User: The target is bacterial ribosome-binding factor A: MKRQRLDKIDRLIQRELARIVREDLKDPRLGFVTITRVETTADLNYAKVHVGCIGDRHQAKQSLLALESAKRFLRGELGEAVDLRHTPELQFVEDRSAEKAIAVTHLIDEVVKERPGE

The starting binder is a nanobody, numbered sequentially along its chain: QVQLQQSGGGLVQAGGSLRLSCAASGRTSSIERVGWFRQAPGKEREFVGGIMLSIGSTTYADSVRGRFTISRDDAKATVYLQMNSLKPEDTAVYYCATDRLIERGGRTVPVLIWGQGTQVTVSS

A model of the two together, with the target as the first chain:
Amino acid sequence: MKRQRLDKIDRLIQRELARIVREDLKDPRLGFVTITRVETTADLNYAKVHVGCIGDRHQAKQSLLALESAKRFLRGELGEAVDLRHTPELQFVEDRSAEKAIAVTHLIDEVVKERPGE
Amino acid sequence: QVQLQQSGGGLVQAGGSLRLSCAASGRTSSIERVGWFRQAPGKEREFVGGIMLSIGSTTYADSVRGRFTISRDDAKATVYLQMNSLKPEDTAVYYCATDRLIERGGRTVPVLIWGQGTQVTVSS
Repeated sequence: MKRQRLDKIDRLIQRELARIVREDLKDPRLGFVTITRVETTADLNYAKVHVGCIGDRHQAKQSLLALESAKRFLRGELGEAVDLRHTPELQFVEDRSAEKAIAVTHLIDEVVKERPGE
Repeated sequence: QVQLQQSGGGLVQAGGSLRLSCAASGRTSSIERVGWFRQAPGKEREFVGGIMLSIGSTTYADSVRGRFTISRDDAKATVYLQMNSLKPEDTAVYYCATDRLIERGGRTVPVLIWGQGTQVTVSS
């Protein structure tokens, strides 16, 4: 698969997973998280999902546990949301470099485009 | 848009209690999570606790667990932070926040929407 198409697939998955996690995952362990990057294999078998967590170390661990225990649910929701030949299995990894970036994002939110219908 | 208006706070002696309020206005139906954060002078902002509104679940930072309680009044679109057994170390500006998704550069990213902040001062 061409790199440009794989990059588009990564952005599609990132967008849809961000929505699904925020709106559909009802797990009390889940805190404020952002999906910072998705890396999908060319055969669409696996997607590595990089997750930034806001909060202390305990909250971050709880958020990752919530995501890991919901892998099948999230994959199912993703499969309904995206038009791909195969829906990849999800592998969540923490993006610890994003913690500070997430904390700063609120200071520059007025320069970003709001999503319609939110 | 969603806006968060904070109220409560003030000066209290150690061992005392305060209740902070975070009232949402605008498109409040899109709010799923509300978090409380605090920032003491010269320190980084830290997470205090949060609530997931659809199921009412709460979580807390270790430093406040057992002393602080988050609750809500859905009719008023308001979330509360009840702070008991206050210590001088709890002195900070407290902020409530929620998230929303935005599009930026072909990516969907969360941004936090913050209340204006409320001073809490705990004297020894």

All structures and binding effects here are computed predictions, not experimental findings.

Binder Arg100 and Ile102 graze target Arg22 and Lys113, respectively. Is predicted binding preserved in the R100K, I102Y mutant?

Expert: Yes, essentially preserved. Lys100 forms a salt bridge with target Glu114 and Tyr102 rests against target Glu118, while binder Ile55 leaves target Pro28. With no net gain, the parent sequence stays.

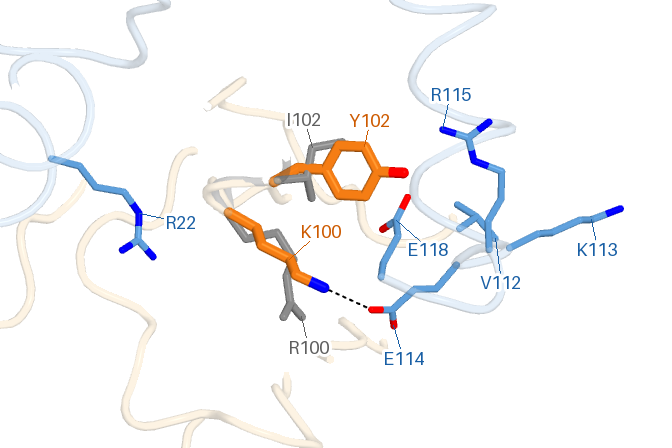
R100K and I102Y, old side chains gray and new ones orange, with target Arg22, Lys113, Glu114 and Glu118 in blue. Each close-up shows one of several predicted models, with close polar atoms joined by dashes; the text counts only contacts that most of the models share.

User: Binder Asp99 makes a salt bridge and a backbone hydrogen bond with target Arg22, and touches target Phe32. How does binding shift, if at all, with D99W?

Expert: Predicted binding shifts downward, and the mutation is dropped. No reliable pose emerges, but tryptophan probably fails to replace the charge pairing.

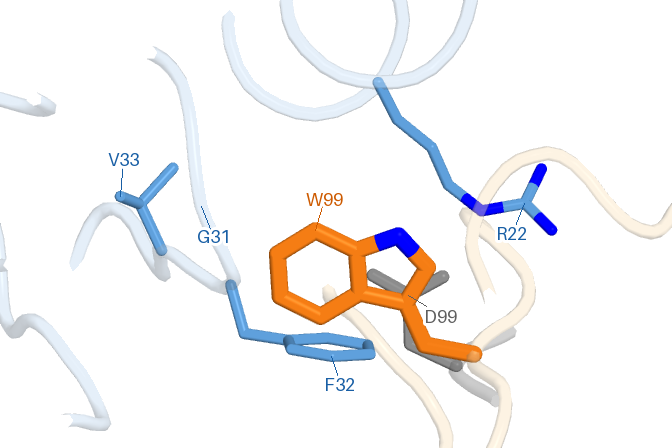
D99W overlaid on the parent pose, with target Arg22 and Phe32.

User: Binder Leu101 lies against target Arg19 and Arg22, and binder Gly106 skims target Arg11. Say whether L101Y with G106L hurts or helps.

Expert: The pair hurts predicted binding and is discarded. The mutant cannot be placed confidently, and either larger side chain could be responsible.

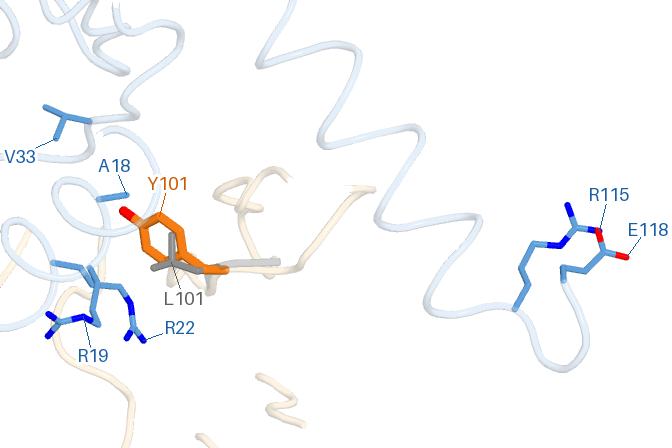
L101Y with target Ala18, Arg19 and Arg22.

User: Binder Ser54 touches and hydrogen-bonds to target Lys26. State how S54W alters the interaction.

Expert: The predicted interaction is greatly diminished, so serine stays. The pose is uncertain, but tryptophan removes the hydroxyl and may be too bulky for this part of CDR2.

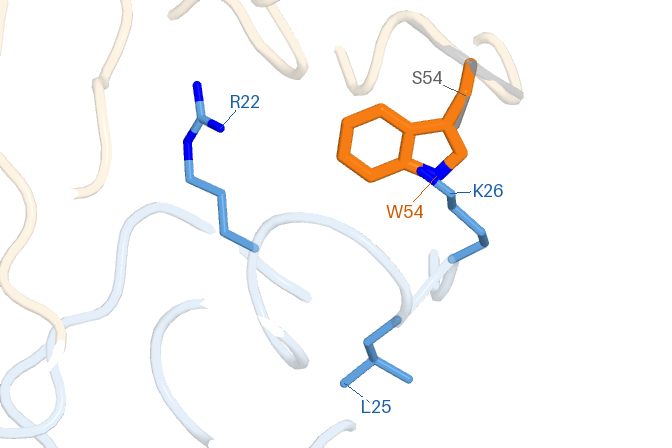
S54W overlaid on the parent pose, with target Leu25 and Lys26.

User: Binder Thr108 has a backbone hydrogen bond to target Gln14 and leans on target Arg15. Is binding preserved with T108D?

Expert: Yes, essentially preserved in the prediction, and the parent sequence stands. The pose moves, losing the packing against target Arg15, Arg19 and Pro28 and binder Phe37's contact with target Ile54. The backbone bond survives, which may explain the tolerance.

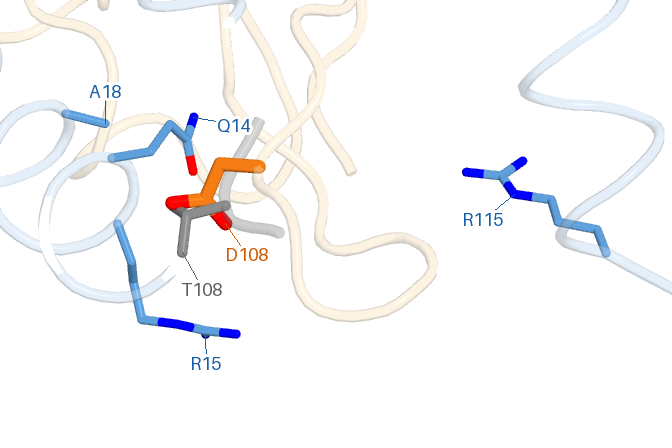
T108D with target Gln14, Arg15 and Ala18.

User: Binder Arg33 contacts target Phe32 and sits near the like charge of target Arg22. How does binding shift with R33S?

Expert: It shifts sharply downward in the model, so arginine stays. There is no dependable pose, but the long side chain's packing may matter more than any repulsion.

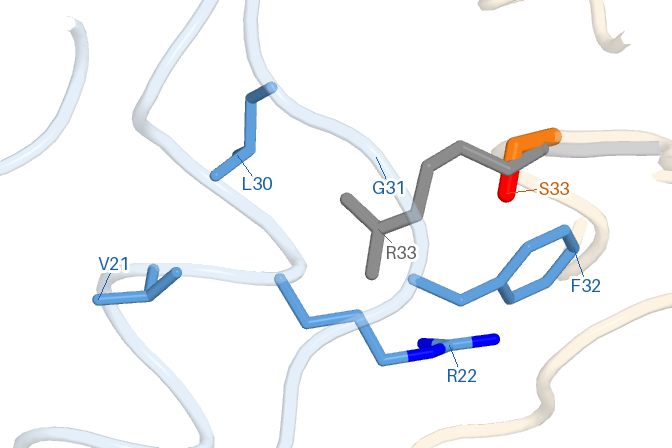
R33S overlaid on the parent pose, with target Arg22, Leu30 and Phe32.

User: Returning to binder Leu101, against target Arg19 and Arg22, does L101F hurt or help?

Expert: It hurts predicted binding and is not kept. The pose is unresolved. Both mutants with a ring here fare worse, suggesting that leucine fits better along the arginines' hydrocarbon stems.

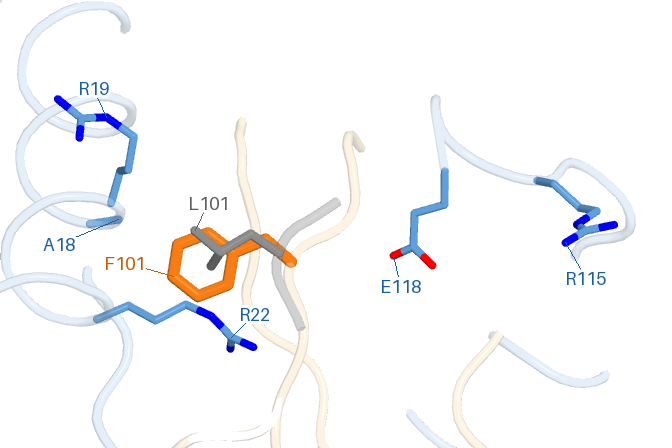
L101F with target Ala18, Arg19 and Arg22.

User: Binder Glu32 forms a salt bridge with target Lys26, and binder Met52 touches target Lys26 and Leu30. State how E32H with M52Q alters the interaction.

Expert: The predicted interaction is enhanced, and this becomes the parent sequence. His32 settles against target Arg22 and Glu23, while Gln52 hydrogen-bonds to the backbone of target Asp27 and Leu30. Binder Thr59 meets target Gln59, and binder Arg33 no longer sits close to target Arg22's charge. The new bonds and eased repulsion may outweigh the lost salt bridge, though neither mutation can be credited alone.

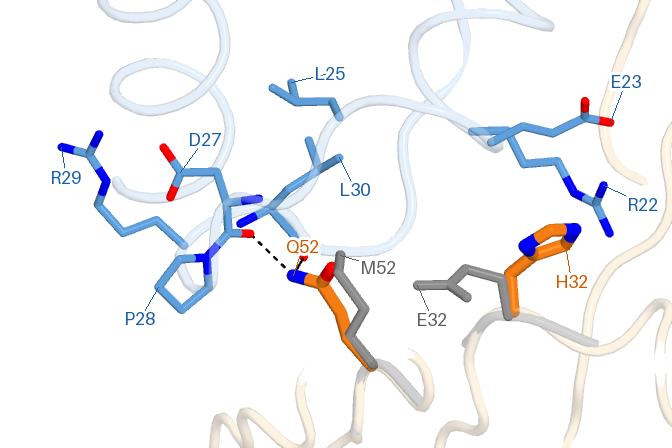
E32H and M52Q with target Arg22, Glu23, Asp27 and Leu30.

User: Binder Arg107 now only brushes target Arg11, Gln14 and Thr36. Is binding preserved with R107E?

Expert: Yes, predicted binding is essentially preserved, and the parent sequence is unchanged. The pose shifts, with Glu107 just reaching target Gln14. The position seems too peripheral for charge reversal to matter.

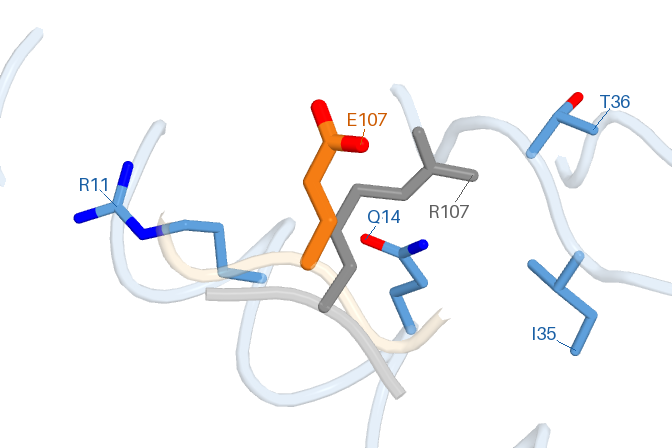
R107E with target Arg11, Gln14 and Thr36.

User: Binder Gly35 grazes target Phe32, while binder Asp99 still engages target Arg22 and Phe32. How does binding shift with G35D plus D99W?

Expert: Predicted binding falls steeply, and both are dropped. No trustworthy pose is available. Losing the salt bridge probably hurts again, and a charge beside the target's phenyl ring may add to the cost, though G35D is not isolated.

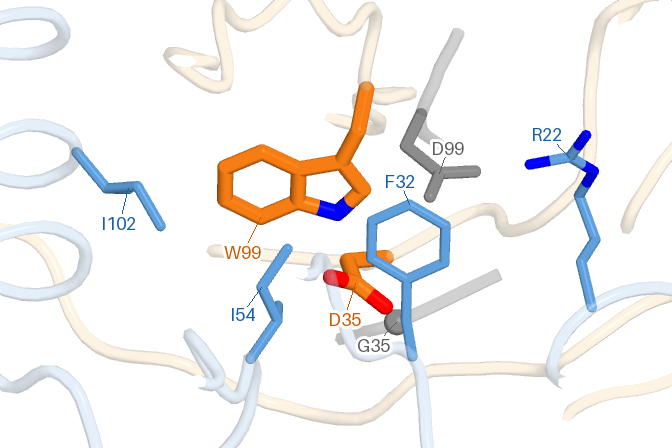
G35D and D99W with target Arg22, Phe32 and Ile54.

User: Binder Ser30 makes a backbone hydrogen bond to target Arg22, and binder Val111 lightly touches target His106. Say whether S30D with V111A hurts or helps.

Expert: Neither, by prediction, so the parent sequence stays. Both contacts persist, probably because one uses the main chain and the other is marginal.

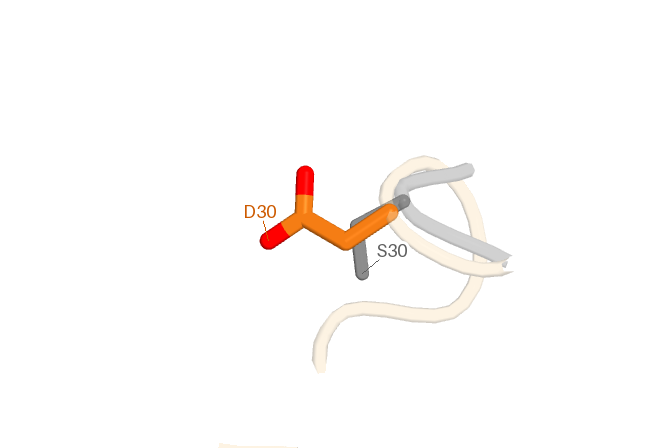
S30D, with no target residue close enough to draw.

User: State how R107S alters the interaction, given binder Arg107's faint contact with target Arg11, Gln14 and Thr36.

Expert: It leaves the modelled interaction about the same and is not adopted. Ser107 only skims target Gln14, again suggesting that this side chain contributes little.

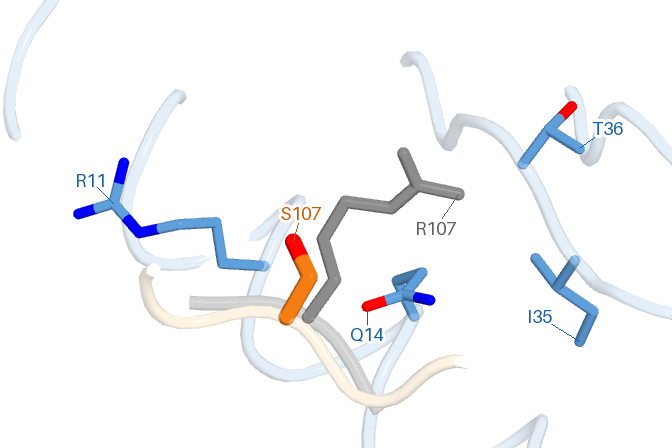
R107S with target Arg11, Gln14 and Thr36.

User: Binder Gly35 hardly reaches target Phe32. Is binding preserved with G35N?

Expert: Preserved and greatly improved in the prediction, making this the parent sequence. Asn35 presses against target Phe32, and the pose shifts, with binder Arg33 now hydrogen-bonding to the backbone of target Leu25, Asp27 and Leu30. Binder Phe37 and Phe47 lose their packing with target Ile54 and Gly55, and binder Gln52 loses its bond to target Asp27. The neutral side chain plausibly fills a gap and favors a pose that anchors the arginine.

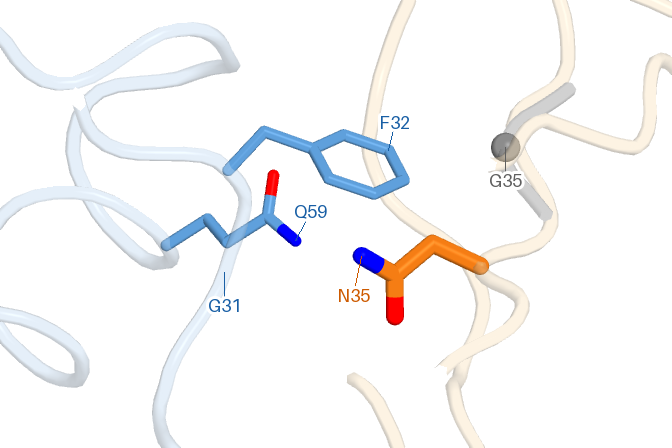
G35N with target Gly31, Phe32 and Gln59.

User: Binder Val109 makes glancing contact with target Thr34. How does binding shift, if at all, with V109N?

Expert: Predicted binding shifts downward, so valine stays. Asn109 gains a hydrogen bond to target Thr34, so the contacts do not explain the decline.

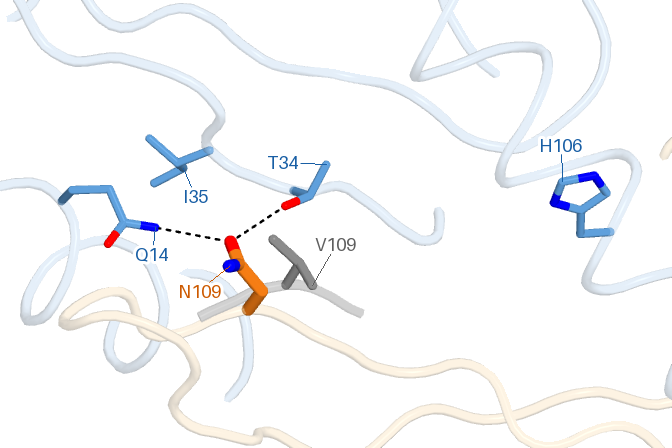
V109N with target Gln14, Thr34 and Ile35.

User: Binder Pro110 rests on target Thr34. Does P110T hurt or help?

Expert: It helps predicted binding and is carried forward. Thr110 contacts target Val33 and Thr34, hydrogen-bonding to the former's backbone and, through its own backbone, to the latter. Binder Arg107 loses packing with target Gln14. Threonine offers a hydroxyl and a backbone NH, both absent from proline, which likely suit this target strand.

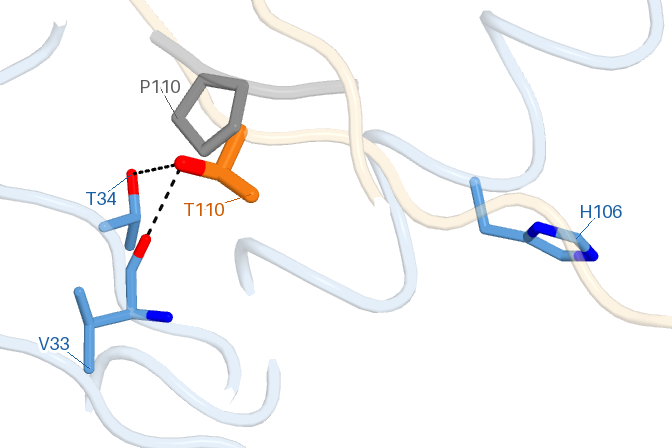
P110T with target Val33, Thr34 and His106.

User: Which design is best overall, and what does this target want from a binder?

Expert: The best carries E32H, G35N, M52Q and P110T, with a confidently modelled interface and far better predicted binding than the start: QVQLQQSGGGLVQAGGSLRLSCAASGRTSSIHRVNWFRQAPGKEREFVGGIQLSIGSTTYADSVRGRFTISRDDAKATVYLQMNSLKPEDTAVYYCATDRLIERGGRTVTVLIWGQGTQVTVSS

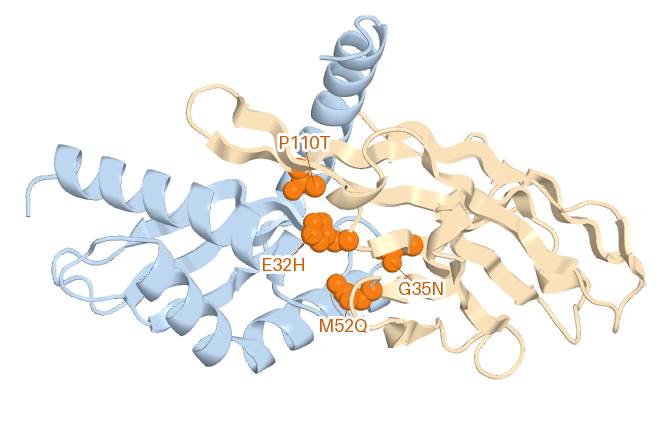
The final complex, target pale blue and binder pale orange, with side chains that differ from the start as orange spheres.

The predictions favor a binder that surrounds target Arg22 and Phe32. Binder Asp99 supplies a negative charge for the arginine, supported by aliphatic Leu101, His32 and the backbone of Ser30. Against the phenyl ring, the binder does well with neutral Asn35, alongside Phe37, Ala97 and Leu112.

They also favor hydrogen bonds to the target's backbone, from a long donor at binder Arg33 and a small hydroxyl residue at binder Thr110. Beside target Lys26, the binder keeps compact Ser54 and polar Gln52, whose benefit appears only together with His32. Binder positions 30, 107, 108 and 111 tolerate the changes tried.

On the binder, the predictions argue against tryptophan at 54 or 99, aromatic rings at 101, shortening Arg33 to serine, and asparagine at 109. An added hydrogen bond or salt bridge does not by itself ensure better predicted binding.